The binder covered a largely helical face of a tetratricopeptide repeat protein from the Sinorhizobium/Ensifer group, where exposed hydrophobic side chains lay among acidic groups and a few lysines. All structures and outcomes here were computed rather than measured, so every effect on binding is a prediction.

Target sequence: MGEQGDTATEFSLNQKAAAAGNILAAYNLAVSYRDGMGTPVNGKLAIEWFERASLAGDDVAAFNLAVILDEGKLVAEDNGRAAKFYRLAADRGNVDAMVNLGLMLENGEGTAKDLPAARAMFRKAANEGDAFAGKKLAELTADETFQTAMLGKTSRIIK

Starting binder: MFFIGKEIRLRALKRELRKLIKRYEELKKLKKEDPEHYKEVSKVMSFKSLKERIEYTIKEIKELE

This is the structural model for those sequences.
């Protein structure tokens, strides 16, 4: 990255290009507001510019927007909106969003708890090589197997 | 930052750790109360495998924190 003066120049150029409709510049501007690069940190503006890039089809922008809403550090936490933007990013092939949406579905964070849907998200991410998703699938299966074994013969009506 | 989205994963790991500890205690109780049932359950999840998973999960949490 450039020197401090270079970041201020990059910010100004991205402002102009984003105002003219350049989607990559909108993304870069959002990052600048999120991280304080050439401008003071501003969570509201970061969200606004990530949302504009997301509406234009940028899955990484949708993912980054969801993270800001999920973490609640730059703005108040909003798990409902976070889940919606993770879903948007996941539908566009963003593997990290598949994982994070899977976690939200598993635990009912910002969306109704839905273990089959969580497994589907983890499987999709694991098929893309994501090791965390693969481990989550194994953990869910192992826990189901354990719980079934714990119920055992005591729940049988027939025998 | 290289750690975008790590907070939700850290929460998930801490939840998994609590679950594994609970499973360990459940297995311990089962061994005392119903040894025949314990034998069937231990085929799918042993004390050894639970301890290994607990230790690994703690390591993962420390690496993210």
């Amino acid at each position: 990255m450039g020197e401090q003066g270079d970041t201020a120049t990059e910010f100004s150029l991205n402002q102009k290009a984003a105002a003219a409709g350049n989607i990559l510049a909108a993304y870069n501007l959002a990052v600048s507001y999120r991280d304080g690069m050439g401008t003071p940190v501003n969570g509201k503006l970061a969200i606004e510019w990530f949302e504009r890039a997301s509406l234009a089809g940028d899955d990484v922008a949708a993912f980054n927007l969801a993270v800001i809403l999920d973490e609640g550090k730059l703005v108040a936490e909003d798990n409902g909106r976070a889940a919606k933007f993770y879903r948007l990013a996941a539908d566009r092939g963003n593997v990290d969003a598949m994982v994070n949406l899977g976690l939200m579905l598993e635990n009912g964070e910002g969306t109704a708890k839905d273990l089959p849907a969580a497994r589907a998200m983890f499987r999709k991410a694991a098929n893309e090589g994501d090791a965390f998703a693969g481990k989550k699938l194994a953990e869910l299966t192992a826990d189901e197997t354990f719980q079934t074994a714990m119920l055992g013969k005591t729940s049988r009506i027939i025998k | 930052m290289f750690f975008i989205g790590k907070e939700i994963r850290l929460r998930a790991l801490k939840r998994e750790l609590r679950k594994l500890i609970k499973r360990y205690e459940e297995l311990k109780k089962l061994k005392k109360e119903d040894p025949e049932h314990y034998k069937e359950v231990s085929k799918v999840m042993s004390f050894k495998s639970l301890k290994e998973r607990i230790e690994y999960t703690i390591k993962e949490i420390k690496e993210l924190e």

Residues numbered above 65 belong to the target, and lower numbers to the binder unless marked otherwise. The binder's first helix ran from target Glu71 past Leu103 and Phe132 to Met150. Its second helix lay against Thr145 through Met150, and its third reached Lys135. Each round was compared with the incumbent, the best design so far, and swaps carried forward only when a variant took its place.

## Round 1

p.Met45Ile was predicted to be tolerated, leaving the starting design in place. Loop residue Met45 had touched target Ala142 and Phe146, whereas the shorter, branched isoleucine reached only Phe146. The alanine contact appeared dispensable.

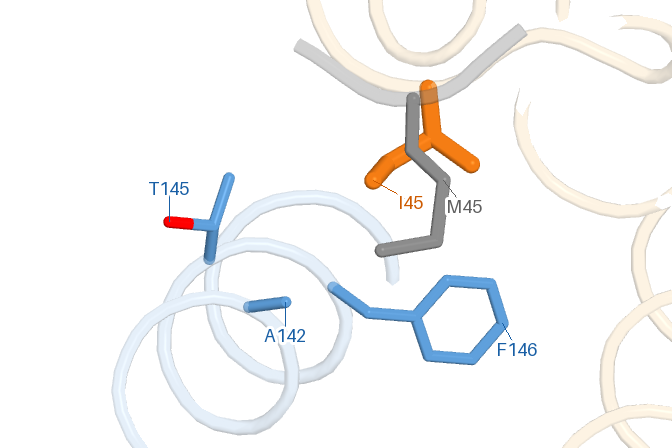
p.Met45Ile beside Ala142, Thr145 and Phe146, with the old side chain gray, the new one orange and target residues blue. These views use one predicted model apiece and draw its polar contacts as dashes; the text counts only contacts that most of the models share.

## Round 2

With p.Arg15Lys + p.Lys19Gln, predicted binding was sharply reduced. In the first helix, Lys15 still rested on target Asn107 but lacked arginine's hydrogen bond to it and salt bridge to Glu109. Gln19 lost contact with Asp143. Removing a positive charge beside that acid may have hurt, though neither swap was isolated.

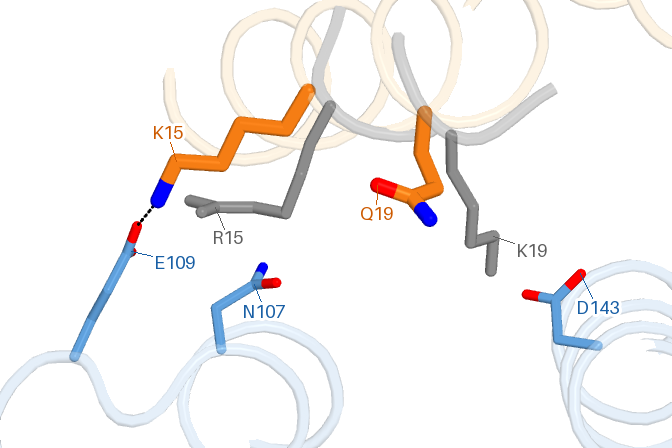
p.Arg15Lys + p.Lys19Gln near target Asn107, Glu109 and Asp143.

## Round 3

p.Glu16Lys + p.Leu30Phe + p.His37Ile was expected to give a much weaker binder. Lys16 removed a like-charge pairing with target Glu139, and Phe30 stayed on Met150. In the second helix, however, isoleucine could not reproduce His37's hydrogen bonds to the backbone of Ala149 and Met150, and lay against Lys153 and Ile157 instead. That loss was a plausible cause.

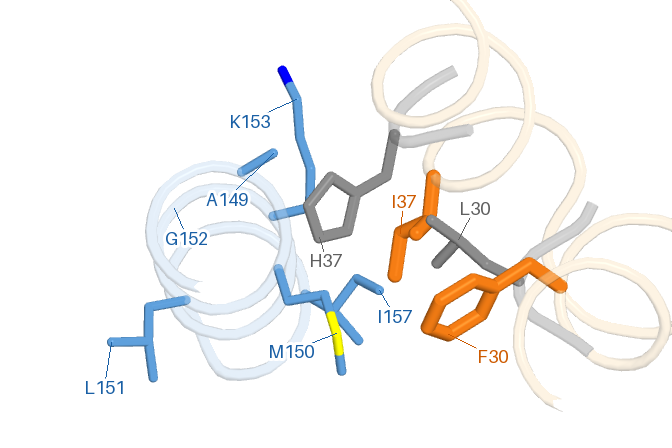
p.His37Ile and p.Leu30Phe near target Ala149, Met150, Lys153 and Ile157.

## Round 4

p.Glu7Tyr + p.Leu13Tyr + p.Arg15His was predicted to be severely damaging. The original residues had supplied salt bridges to target Lys73 and Glu109 and packing against Phe132. The variant could not be placed reliably, so its contacts offered no explanation.

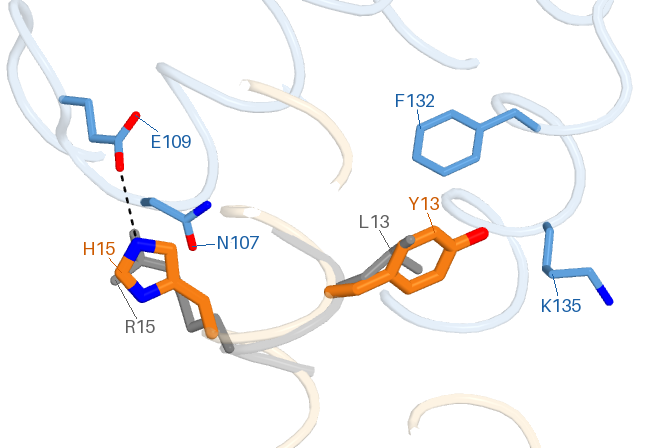
p.Arg15His and p.Leu13Tyr with target Asn107, Glu109, Phe132 and Lys135.

## Round 5

Predicted binding was essentially unchanged by p.Arg15Lys + p.Glu26Pro + p.Glu60Val. Lys15 only grazed target Asn107 and Glu109, and Val60 gave up the third helix's salt bridge to Lys135, suggesting that neither original pairing was essential. Proline usually strains a helix, but was accommodated at position 26, on the fringe near Met150.

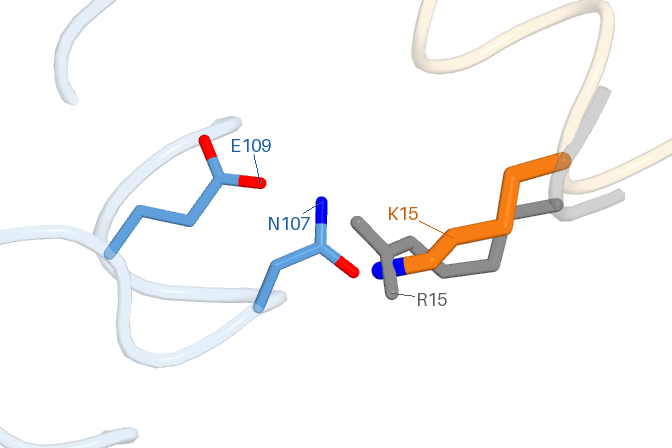
p.Arg15Lys beside target Asn107 and Glu109.

## Round 6

p.Arg23Gln + p.His37Lys + p.Val44Phe greatly reduced predicted binding. Gln23 replaced a salt bridge to target Asp143 with a hydrogen bond, and Phe44 touched Thr145 as valine had. Flexible Lys37 kept the backbone hydrogen bond to Met150 but lost the one to Ala149, again casting suspicion on position 37.

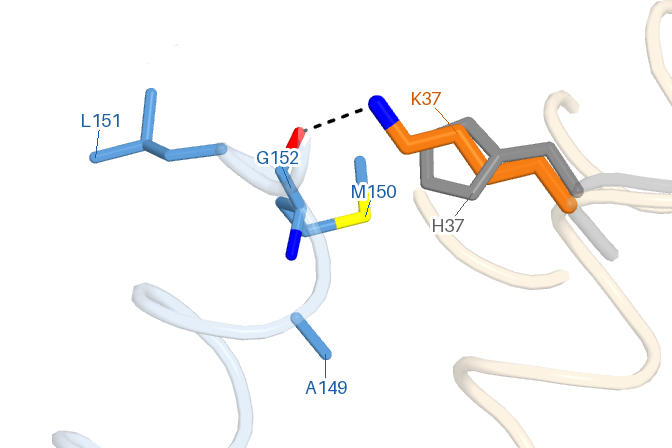
p.His37Lys beside target Ala149 through Gly152.

## Round 7

A far weaker binder was expected from p.His37Tyr + p.Val41Trp. Both positions had faced target Met150, with Val41 also fitting against Phe146 and Ala149. No trustworthy arrangement emerged, so crowding by the two larger rings remained a guess.

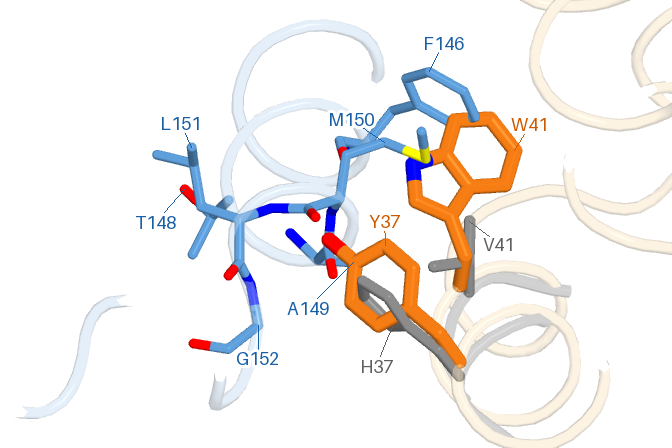
p.His37Tyr + p.Val41Trp, laid onto the earlier design's pose, near target Phe146, Ala149 and Met150.

## Round 8

For p.Arg15His + p.Glu26Tyr + p.His37Lys, predicted binding was much reduced. The binder sat differently: His15 hydrogen-bonded to target Asp96, away from Asn107 and Glu109, while Tyr26 and Lys37 found no lasting partner. The new bond evidently did not compensate for the rearrangement.

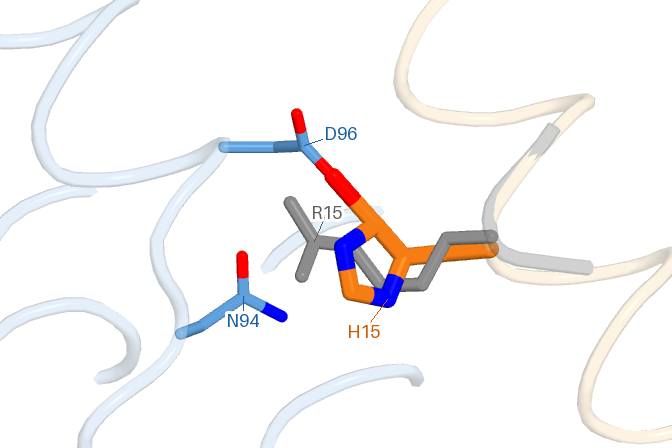
p.Arg15His near target Asn94 and Asp96, with the old binder laid onto the new pose.

## Round 9

p.Arg15Lys + p.Arg23Ser was predicted to be advantageous and became the incumbent. Both swaps shed salt bridges, Lys15 keeping only contact with target Asn107 and Ser23, further along the first helix, only Phe146. Meanwhile Arg53 in the third helix paired with Asp143. Shortening residue 23 may have made room, but that pairing had also appeared in rounds 2 and 6, so it could not explain the gain alone.

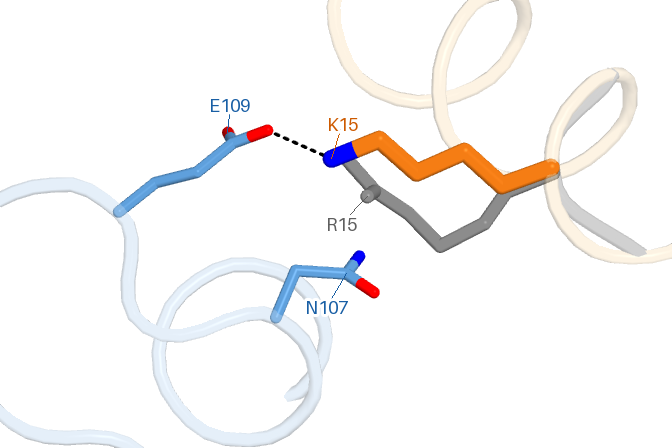
p.Arg15Lys next to target Asn107 and Glu109.

## Round 10

p.Ser23Gln improved predicted binding and was carried forward. Glutamine stayed against target Phe146 and was long enough to hydrogen-bond to Asp143, while Glu16 gained a salt bridge to Lys136. This lone swap favored glutamine over serine, and hinted that the other swaps had caused the trouble in round 6.

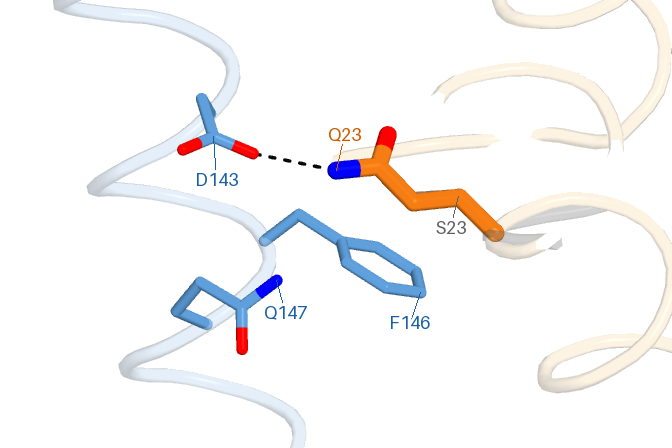
p.Ser23Gln among target Asp143, Phe146 and Gln147.

## Round 11

The variant p.Phe3Asp + p.Glu16Gln + p.Leu20Ile was expected to be a stronger binder and took over as incumbent. Neutral Gln16 hydrogen-bonded to target Lys136, replacing a salt bridge but escaping repulsion from Glu139. Ile20 sat against Glu139, which leucine had only brushed. Either could have helped, whereas Asp3, replacing an unengaged loop residue, brought a like charge near Glu71.

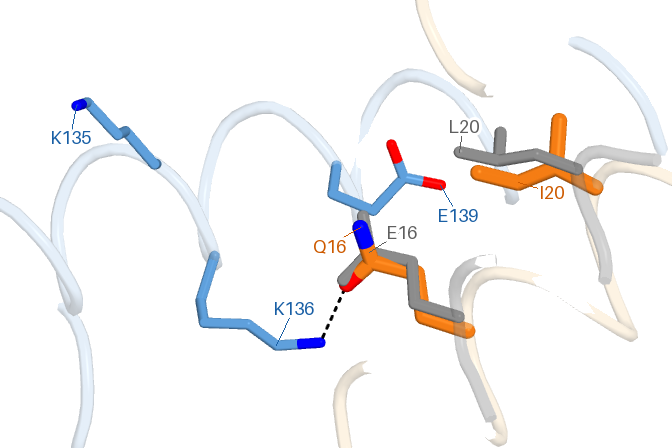
p.Glu16Gln and p.Leu20Ile beside target Lys135, Lys136 and Glu139.

## Round 12

p.Arg11Ile + p.Leu27Tyr was predicted to be damaging. Ile11 lost arginine's salt bridge to target Glu109 and made no replacement contact, while Tyr27 merely skimmed Phe146 and Met150. A hydrophobic group probably suited the acidic site poorly, although Val41 also slipped off Phe146.

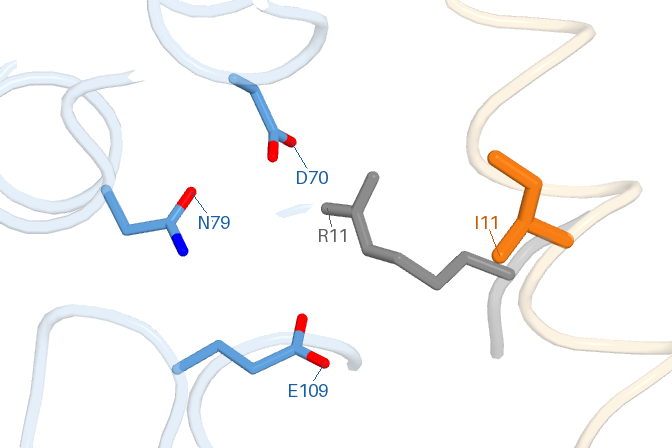
p.Arg11Ile near target Asp70, Asn79 and Glu109.

## Round 13

Predicted binding was greatly reduced by p.Arg9Leu + p.Leu27Pro + p.Met45Glu. Arg9 had paired with target Asp96, hydrogen-bonded to Asn100 and lain across Val99, Leu103 and Phe132; leucine kept only Phe132. Glu45 abandoned Ala142 and Phe146. Pro27 touched Phe146 and Met150 but may have distorted the first helix. Any of the three could have contributed.

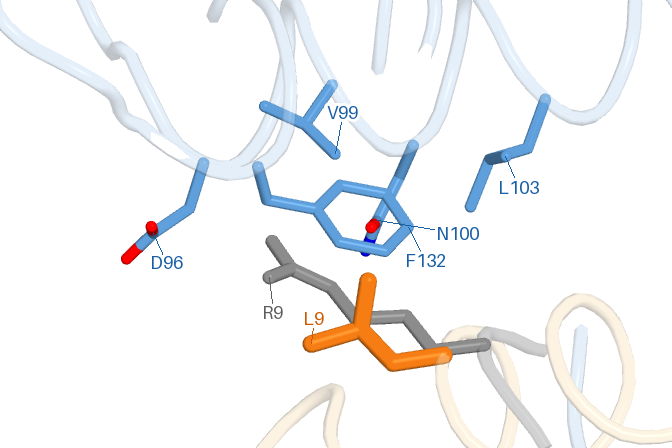
p.Arg9Leu among target Asp96, Val99, Asn100, Leu103 and Phe132.

## Round 14

p.Gln23His + p.Arg53Tyr was expected to yield a weaker binder. His23 preserved glutamine's contacts with target Asp143 and Phe146. Tyr53 remained on Ala142 but could not form the salt bridge that Arg53 by then made with Glu139, making the missing charge the likelier cause.

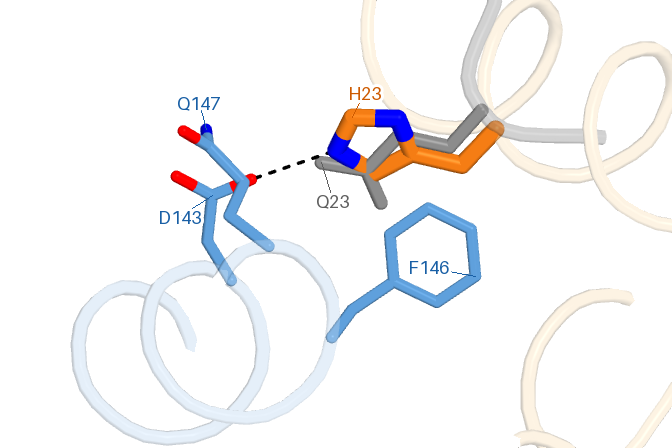
p.Gln23His beside target Asp143, Phe146 and Gln147.

## Round 15

p.Ile4Met left predicted binding about the same and was not retained. Ile4 had touched target Asp96 and made a backbone hydrogen bond to Asn100, whereas methionine settled on Val67. This loop seemed able to trade partners at little cost.

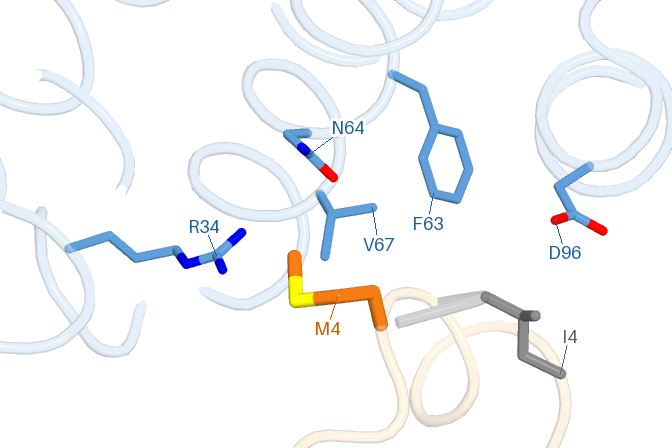
p.Ile4Met near target Phe63, Val67 and Asp96.

## Round 16

p.Ile20Tyr + p.Glu40Gln was predicted to be damaging. Position 40, in the second helix, had no stable partner in either form. Tyr20 made scant contact with target Glu139, and Arg53 lost its salt bridge there, suggesting that the bulky ring disturbed its neighbors.

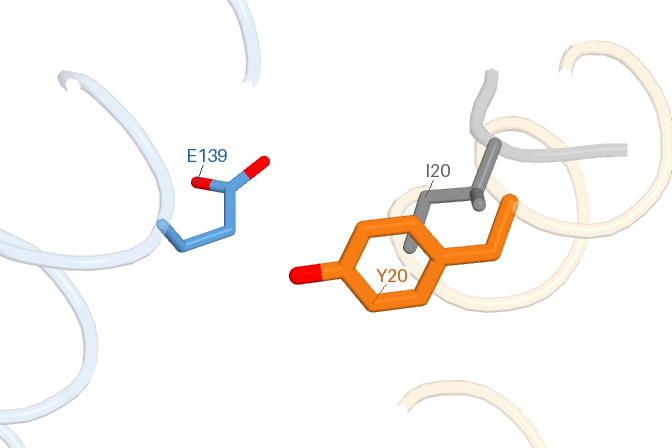
p.Ile20Tyr beside target Glu139.

## Round 17

The pair p.Leu13Val + p.Tyr56Arg was predicted to be tolerated, and the incumbent stayed. The smaller Val13 still reached target Phe132. In the third helix, Arg56 lost tyrosine's hydrogen bond and packing with Lys135, perhaps offset by new hydrogen bonds from Gln16 to Glu139 and Asp143.

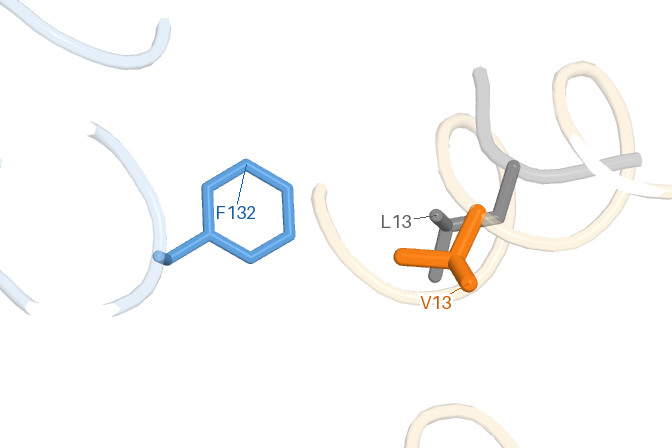
p.Leu13Val against target Phe132.

## Round 18

With p.His37Trp + p.Arg53Leu, a much weaker binder was expected. Trp37 kept the backbone hydrogen bond to target Ala149 but left Met150 to lie along Gly152, Lys153 and Arg156. Leu53 forfeited the Glu139 salt bridge. Both changes echoed earlier setbacks, and their effects could not be separated.

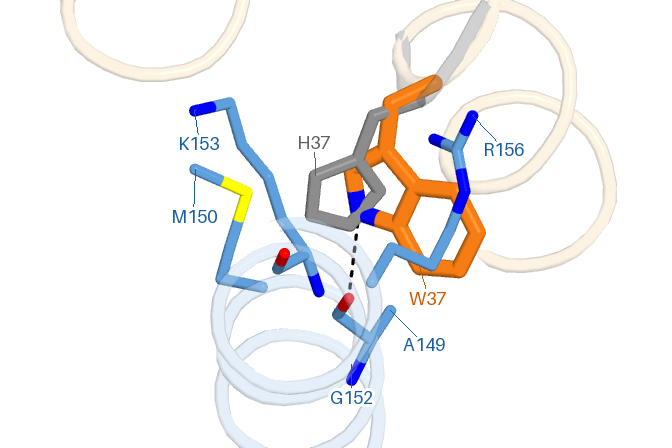
p.His37Trp near target Ala149, Met150, Gly152, Lys153 and Arg156.

## Round 19

Predicted binding held steady with p.Ile20Val, which was not adopted. One carbon shorter, valine nearly lost touch with target Glu139. That packing therefore seemed minor, and the setback in round 16 more likely reflected tyrosine's bulk or the accompanying swap.

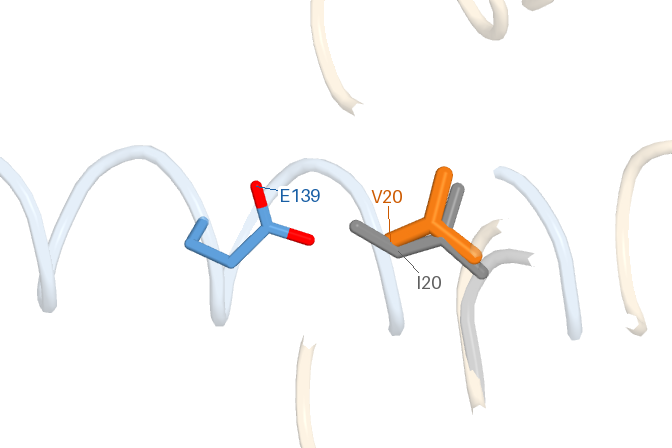
p.Ile20Val next to target Glu139.

## The resulting design

The best design came from round 11 and carried p.Phe3Asp + p.Arg15Lys + p.Glu16Gln + p.Leu20Ile + p.Arg23Gln. It was expected to be a far stronger binder than the start, with a confidently modelled interface.

Final binder: MFDIGKEIRLRALKKQLRKIIKQYEELKKLKKEDPEHYKEVSKVMSFKSLKERIEYTIKEIKELE

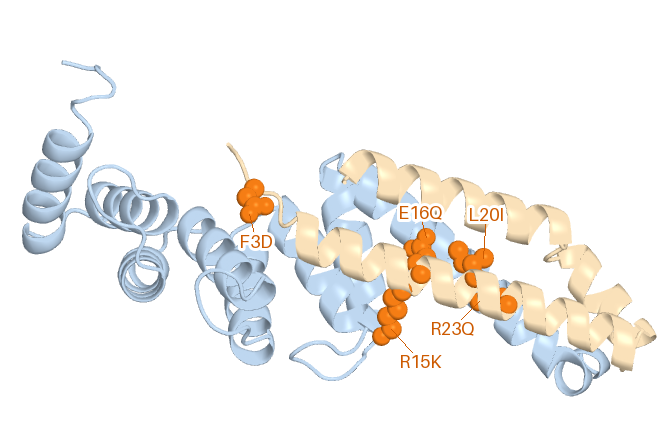
The whole final complex, with the target pale blue, the binder pale orange and side chains that differ from the start as orange spheres.

## What the target wanted

The predictions favored positive side chains facing the target's acids: Arg9 at Asp96, Arg11 at Glu109, Lys19 at Asp143 and Arg53 at Glu139. They also favored neutral hydrogen bonders, with Gln16 between Lys136 and Glu139, Gln23 at Asp143 and His37 at the Ala149 backbone. Every variant that replaced His37 fared far worse, although each included other swaps. Among these preferences, only Gln23 was tested alone.

Modest hydrophobic side chains carried the packing: Ile8 on Met104, Ala12 on Leu103, Leu13 on Phe132, and Leu30, Val41, Val44 and Met45 across the patch from Ala142 to Met150. Conservative changes were tolerated at binder positions 4, 13, 20 and 45. The predictions argued, mostly from combined swaps, against removing the charges at 9, 11, 19 and 53, replacing His37, or putting large aromatic rings at 20 and 41.